A methionine on a β-strand stands apart from the helix and loop residues that make up the rest of this binding site on phosphinothricin N-acetyltransferase from the Terrabacteria group. The binder is a nanobody, numbered sequentially along its chain rather than by an antibody scheme. All structures and changes in binding described here come from computation, not experiment.

Target sequence: METAVEIRMASLADAEEILKIYTPYVTDTAISFEYGVPSLEEFAGRIGRTLEKYPYLAAVEDGRIAGYAYASPFKERAAYGRAVETTVYLRQDCRGRGIGKIIYTALEEVLRKQNILNLNACIGYTDTPDGHLTNASERFHGRMGYKLVGHFTKCGYKFGRWYDMIWMEKLIGEHKKNPEPVISVTKLGDLSGILK

Starting nanobody: EVQLVESGGGLVQPGGSLRLSCAASGFTFSYYRMSWVRQAPGKGLEWVAVIGFFGWLTDYVDSVKGRFTISRDNAKKSLYLQMNSLRAEDTAVYYCARYREGAYGLGLESIGVRGQGTLVTVSS

Here is the predicted structure of the unmutated complex.
């Protein structure tokens, strides 16, 4: 890669730049099922809540954030604690350059250190691609080793159309009889082998 | 310019209470985890407590658990430490501290900015 892409932990100071990356996914696509762009305050709150226990990563190229990725609880109940939902967004002009693989790989390595075992991705899907949604995310997750495990028909409405949602899953550790406890990202110690 | 200004220190008898305050300016206060750290006479810096961005996450060094309470008011850009049941070994200069941008651990190595401190003396 001619320009180095560095992966680091995001901070709330990144919220405005990250929100600018997210905004067109809300206003122009069915990749996000949100109708309205969140305020900067609300979006920073989402980043802050994530960072209390899970990684929120930024991919930086030439001093600018090219994309971001994070994990959140799969479900709230304690029995789900070793499963997360993973999410990635790239700045539109940074797509197709391998940055998604770099940041998702780093995310996965941090999650392994947390003793997370199951990754789940919630992905908009359609048999009839249009100007608002293609199945590029499904194909990307497939290349990253995720596998389809669920398909919900026409469960999302946006832009006057009905879209499907799929769940794709990746297992990143062994489901031992006595699994290790989950470790908060704030208690992992040195991550300099994974993050800048 | 980032500034952290502590106040509320003083002389107090063992078993007494003090409330430390820290006024923050020059940065978006709610974007940073905050800490109180202290330095006893002749000793190194000791991490005392941490509070997350919105006040939900808190943690304390074992020696102060149950006696000290960290809090923040993001609207007033202020950090607080309520210190109860004070002991002679709590005597120290107490510093308001801000974690580095992008820090992910909560130890002293992740502190980026601290104030000038306020002296707490616990003595008969």
């Amino acid at each position: 890669m001619e320009t180095a892409v560095e992966i680091r932990m995001a901070s709330l100071a990144d919220a405005e730049e990250i929100l600018k990356i997210y905004t067109p996914y809300v206003t122009d696509t069915a990749i996000s099922f949100e109708y309205g762009v969140p305020s900067l305050e609300e979006f920073a709150g989402r980043i802050g809540r994530t960072l209390e226990k899970y990684p929120y990563l930024a991919a930086v190229e030439d001093g600018r954030i090219a994309g971001y990725a994070y994990a959140s609880p799969f479900k709230e109940r304690a029995a789900y604690g070793r499963a997360v939902e993973t999410t990635v967004y790239l700045r539109q002009d940074c797509r197709g350059r391998g940055i998604g693989k770099i940041i998702y790989t780093a995310l996965e390595e941090v999650l392994r250190k947390q003793n997370i075992l199951n990754l789940n991705a919630c992905i908009g899907y359609t048999d009839t691609p249009d100007g608002h949604l293609t199945n590029a995310s499904e194909r990307f997750h497939g290349r990253m080793g995720y596998k389809l495990v669920g398909h919900f028909t026409k469960c999302g409405y946006k832009f006057g159309r009905w879209y499907d949602m799929i769940w794709m899953e990746k297992l990143i550790g062994e489901h031992k009889k006595n699994p290790e406890p989950v470790i908060s990202v704030t208690k992992l110690g040195d991550l300099s082998g994974i993050l800048k | 310019e980032v500034q952290l200004v502590e106040s509320g220190g003083g002389l107090v008898q063992p078993g007494g209470s003090l409330r430390l305050s820290c006024a923050a300016s020059g940065f978006t206060f709610s974007y940073y985890r905050m800490s109180w750290v202290r330095q006893a006479p002749g000793k190194g810096l000791e991490w005392v407590a941490v509070i997350g961005f919105f006040g939900w996450l808190t943690d304390y060094v074992d020696s102060v658990k149950g006696r000290f309470t960290i809090s923040r008011d993001n609207a007033k850009k202020s950090l607080y430490l309520q210190m109860n049941s004070l002991r002679a070994e709590d005597t120290a200069v107490y510093y308001c501290a801000r974690y580095r941008e992008g820090a992910y651990g909560l130890g002293l190595e992740s502190i980026g900015v601290r104030g000038q401190g306020t002296l707490v003396t616990v003595s008969s």

In the starting model, Tyr31 of CDR1 lies against target Leu12, Ala13 and Ala44, and binder Arg33 hydrogen bonds to the backbone of target Leu51. CDR2 sets Phe53, Phe54 and Trp56 along the target's helical stretch from Gly45 to Glu52, while binder Asp59 forms a salt bridge with target Lys187. CDR3 contributes Glu101, Tyr104 and Leu106. Each variant is made from, and ranked against, the best sequence so far, called the working design.

The variant p.Tyr104Leu, in CDR3, is predicted to bind much more weakly. The tyrosine rests against target Met9 and Leu191 and hydrogen bonds to the Leu191 backbone, whereas the leucine variant cannot be placed reliably. Leucine remains hydrophobic but has neither ring nor hydroxyl, and either loss could matter.

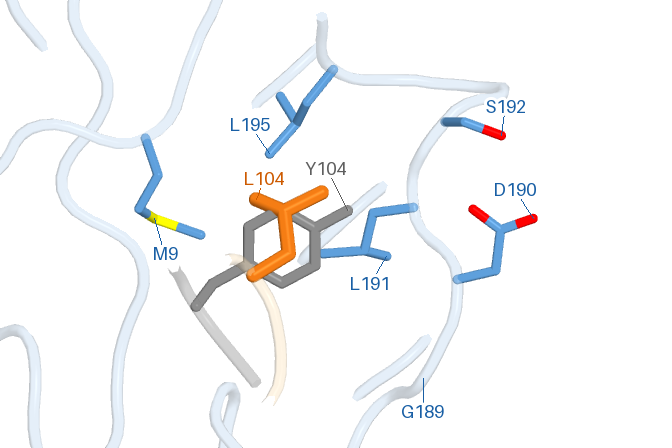
The p.Tyr104Leu mutation, with the old side chain gray, the new one orange and target residues, including Met9 and Leu191, blue. The close-ups each come from a single predicted structure, whose polar contacts are dashed; the text follows the consensus of the predictions, so the two can differ.

In CDR1, p.Arg33Lys is expected to reduce affinity sharply. Arginine donates a hydrogen bond to the backbone of target Leu51, and with lysine no dependable binding geometry emerges. Because both are positively charged, arginine's reach or its flat guanidinium group may be what counts.

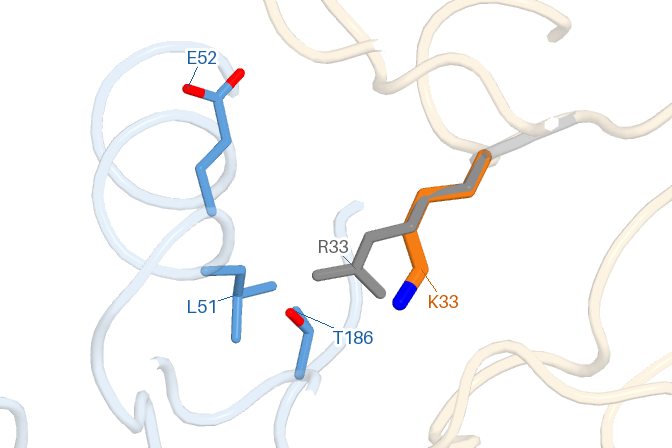
The p.Arg33Lys variant, overlaid on the earlier pose, beside target Leu51, Glu52 and Thr186.

With p.Leu106Ile in CDR3, the nanobody is predicted to bind more weakly. Leucine contacts target Thr186, but the isoleucine variant's position on the target is uncertain. Moving the branch closer to the backbone may spoil the fit despite an unchanged volume.

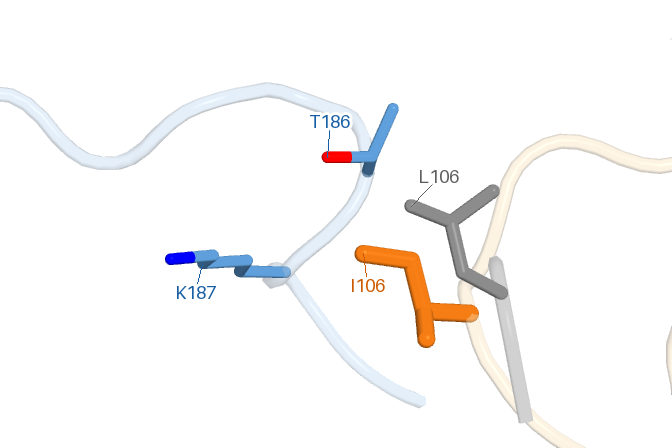
The p.Leu106Ile mutation near target Thr186 and Lys187.

The mutation p.Tyr104Pro is expected to reduce affinity greatly. No credible arrangement replaces the tyrosine's contacts with target Met9 and Leu191. Proline removes the phenolic side chain and restricts the backbone, so it may also distort CDR3.

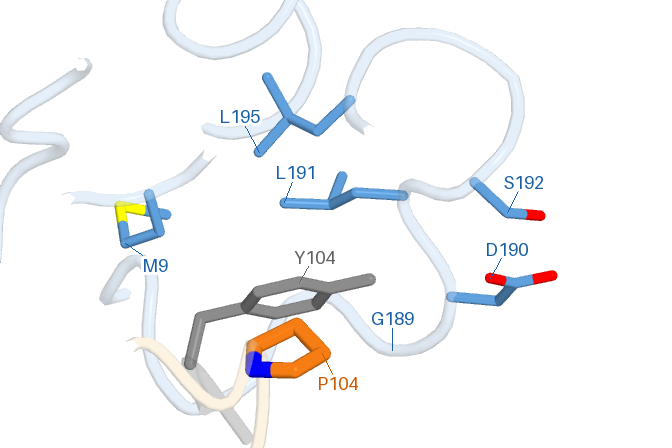
The p.Tyr104Pro variant, superimposed on the earlier pose, with target Met9 and Leu191.

In CDR2, p.Gly52Phe is expected to enhance affinity, and it enters the working design. Glycine makes no consistent contact, whereas the phenyl ring lies against target Glu52 and Thr186, plausibly filling unused space between helix and loop. The predicted gain comes despite the loss of hydrogen bonds from binder Arg33 to target Leu51 and from binder Glu101 to target Ser11. Arg33 may therefore offer more than that backbone bond alone.

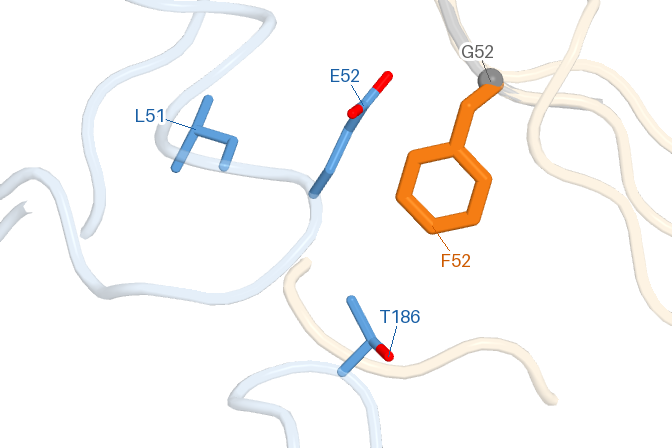
The p.Gly52Phe mutation among target Leu51, Glu52 and Thr186.

Further along CDR2, p.Trp56Phe leaves predicted affinity about the same and is not kept. In the working design, tryptophan hydrogen bonds to target Glu52, while phenylalanine has no persistent partner. The contacts do not explain why losing that bond costs so little.

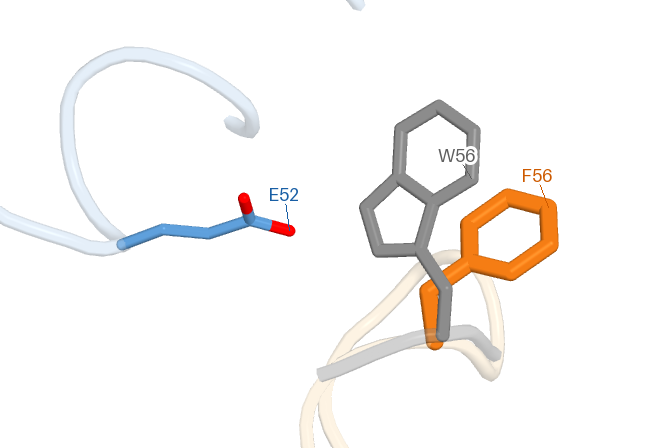
The p.Trp56Phe mutation beside target Glu52.

The CDR1 variant p.Tyr31Gln is predicted to bind far more weakly. Tyrosine covers target Leu12, Ala13 and Ala44, and glutamine yields no trustworthy model of the complex. A flexible polar amide is probably a poor substitute for a broad ring on this nonpolar patch.

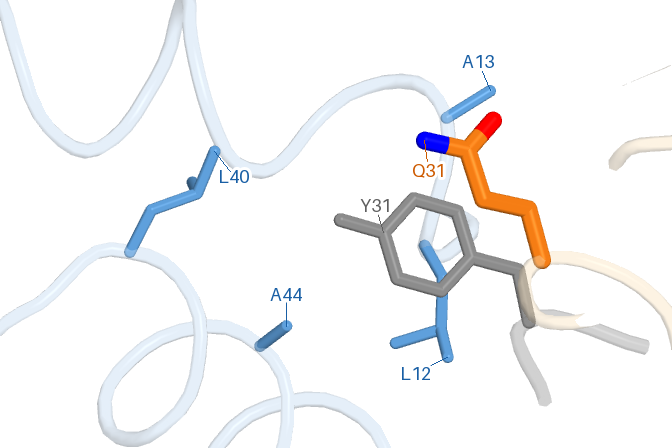
The p.Tyr31Gln mutation with target Leu12, Ala13, Leu40 and Ala44.

Introducing p.Phe53Thr into CDR2 is expected to reduce affinity markedly. Phenylalanine sits against target Leu12, Gly48 and Leu51, while the threonine variant has no well-defined placement. A helical glycine leaves a shallow hollow that a ring can cover, and threonine is likely too short and polar to do so.

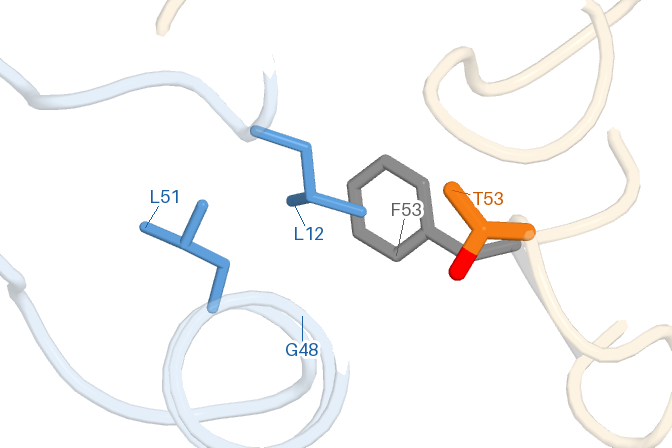
The p.Phe53Thr variant, overlaid on the earlier pose, with target Leu12, Gly48 and Leu51.

For p.Tyr104Ser, the prediction is much weaker binding. The tyrosine's packing and backbone hydrogen bond give way to an uncertain interface. Serine retains a hydroxyl, but presumably holds it too close to the main chain to reach target Leu191 and offers little surface to target Met9.

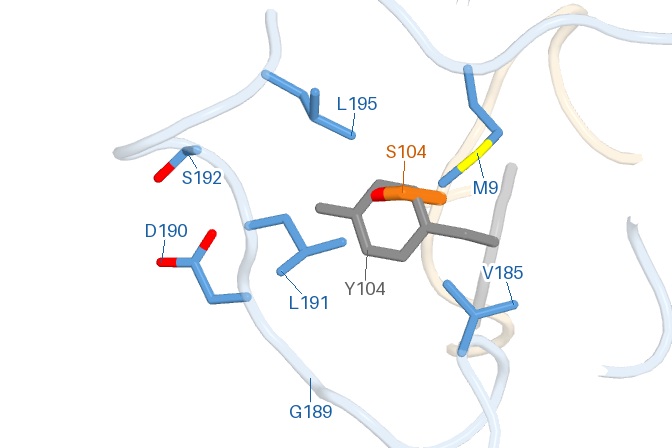
The p.Tyr104Ser mutation near target Met9, Val185 and Leu191.

The variant p.Tyr104Phe is predicted to bind far more weakly. Its ring could in principle still meet target Met9 and Leu191, yet the complex is not modelled with confidence. Since only the hydroxyl is removed, the hydrogen bond to the Leu191 backbone appears important.

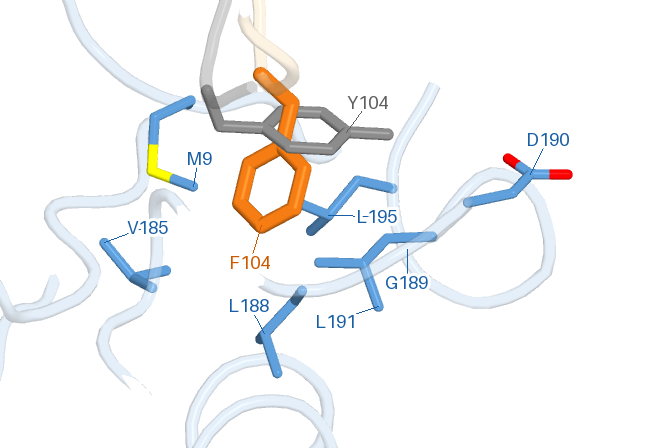
The p.Tyr104Phe mutation with target Met9, Leu188 and Leu191.

The mutation p.Trp56Tyr is expected to enhance affinity greatly and is carried forward alongside Phe52. Like tryptophan, tyrosine hydrogen bonds to target Glu52, but it also packs against that residue. Phenylalanine brings no predicted gain here, which suggests that the benefit requires a smaller ring and a hydrogen bond donor together.

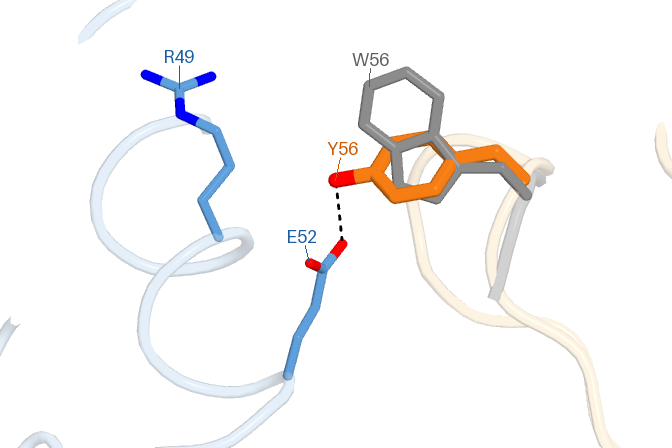
The p.Trp56Tyr mutation beside target Arg49 and Glu52.

In CDR3, p.Gly102Asn has no appreciable effect on predicted binding, so glycine stays. Glycine only grazes target Met9, Ala10 and Ser11, whereas asparagine contacts target Arg8 and hydrogen bonds to the Met9 backbone. Binder Glu101 also regains its bond to target Ser11 and its packing against Ala13, but approaches the negatively charged target Asp14. That repulsion, or the cost of stripping water from polar groups, may offset the added contacts.

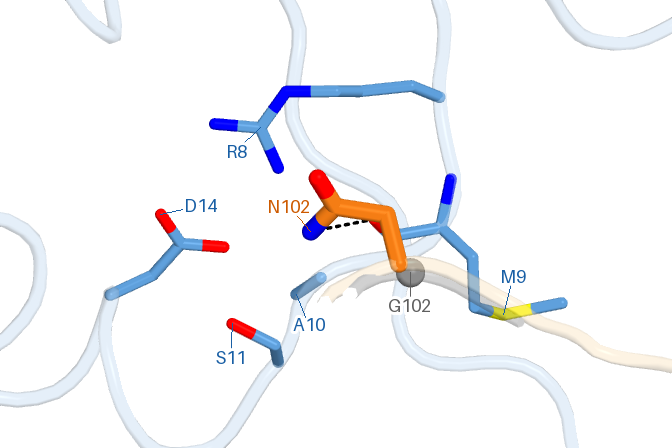
The p.Gly102Asn mutation with target Arg8, Met9, Ser11 and Asp14.

With p.Phe53Ser, a large reduction in affinity is expected. The ring's contacts with target Leu12, Gly48 and Leu51 have no reliable counterpart in the variant. As with threonine, a small polar side chain probably leaves this hydrophobic surface uncovered.

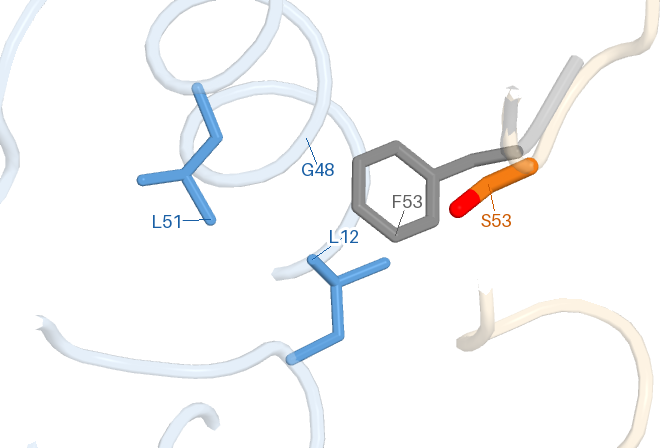
The p.Phe53Ser variant, superimposed on the earlier pose, near target Leu12, Gly48 and Leu51.

The CDR3 variant p.Gly105Arg is predicted to bind more tightly and becomes the working design. Glycine scarcely reaches target Thr186, whereas arginine extends along target Gly189 and Asp190, and binder Arg33 recovers its bond to the target Leu51 backbone. Added packing is a likely cause. A positive charge near Asp190 could also help, although no salt bridge is modelled there.

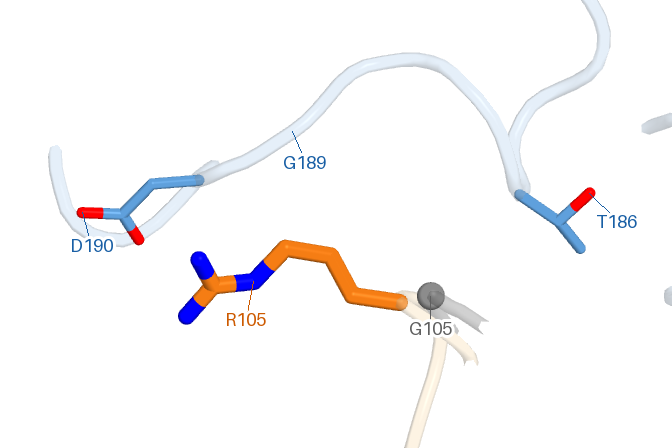
The p.Gly105Arg mutation alongside target Thr186, Gly189 and Asp190.

At the neighbouring position, p.Tyr104Arg is expected to reduce affinity severely. Where tyrosine engages target Met9 and Leu191, arginine gives no convincing bound arrangement. It is long and can donate hydrogen bonds, but its charge and flexibility seem ill suited to these nonpolar partners.

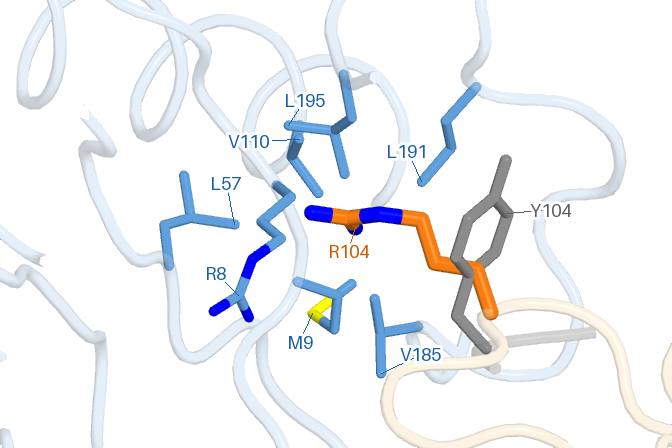
The p.Tyr104Arg variant, overlaid on the earlier pose, with target Arg8, Met9 and Leu191.

A nanobody carrying p.Tyr31Arg is predicted to bind much more weakly. The ring over target Leu12, Ala13 and Ala44 is gone, and the binding mode becomes doubtful. Together with the glutamine result, this suggests that a long polar side chain, charged or neutral, cannot replace the aromatic face.

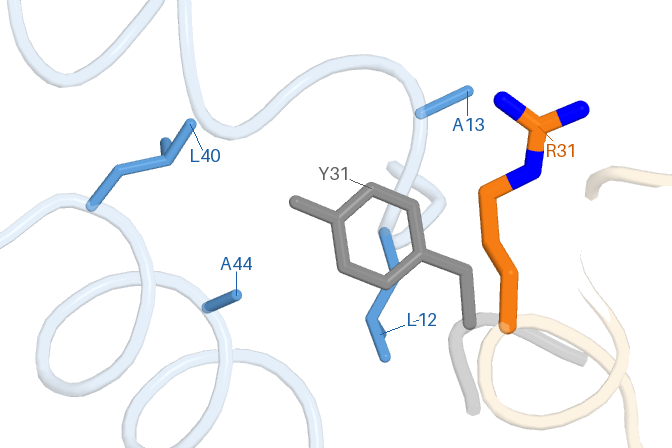
The p.Tyr31Arg mutation near target Leu12, Ala13, Leu40 and Ala44.

For p.Phe53Leu, affinity is expected to fall steeply. Phenylalanine spans target Leu12, Gly48 and Leu51, but the leucine variant cannot be positioned with any certainty. Hydrophobicity alone thus seems insufficient, and the ring's size and flatness may be what leucine, threonine and serine all lack.

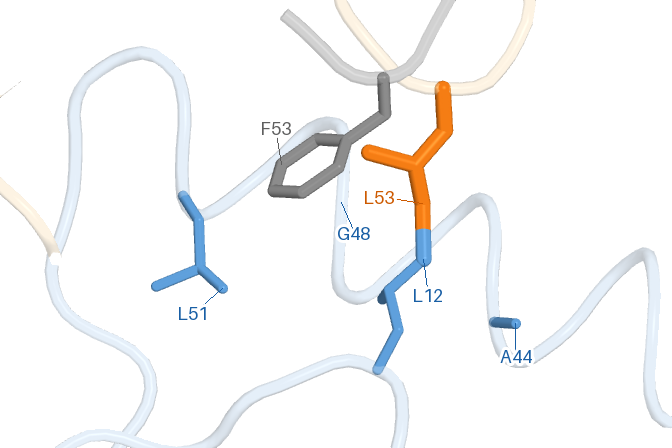
The p.Phe53Leu mutation among target Leu12, Ala44, Gly48 and Leu51.

The highest-ranked design combines p.Gly52Phe, p.Trp56Tyr and p.Gly105Arg. It is predicted to bind much more tightly than the starting nanobody, and its interface is modelled with confidence.

Final nanobody: EVQLVESGGGLVQPGGSLRLSCAASGFTFSYYRMSWVRQAPGKGLEWVAVIFFFGYLTDYVDSVKGRFTISRDNAKKSLYLQMNSLRAEDTAVYYCARYREGAYRLGLESIGVRGQGTLVTVSS

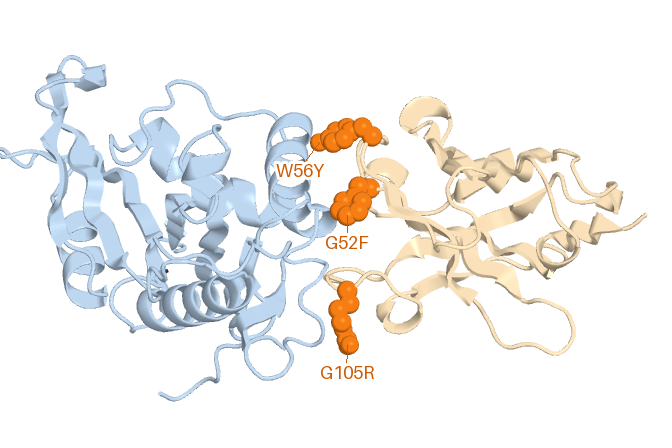
The whole final complex, with the target pale blue, the binder pale orange and side chains that differ from the start as orange spheres.

Against this target, the predictions favor an interface built largely from aromatic side chains. Binder Tyr31 and Phe53 cover the nonpolar surface around target Leu12, while binder Tyr104 supplies a ring for target Met9 and Leu191 and a hydroxyl for the Leu191 backbone. Around target Glu52, the preferred binder residues are phenylalanine at 52 and tyrosine at 56. Arginine is favored at binder positions 33 and 105, and leucine at 106. Binder Phe54 and Leu57 lie against the helix and Asp59 pairs with target Lys187, but no variant tests their contributions.

The predictions argue against replacing the rings at binder positions 31, 53 and 104 with nonaromatic side chains, and against assuming that conservative exchanges at 33, 104 or 106 are harmless. Extra polar contacts at 102 bring no expected benefit. Modelled affinity rises instead when the aromatic anchors are preserved and nearby positions gain packing against the target.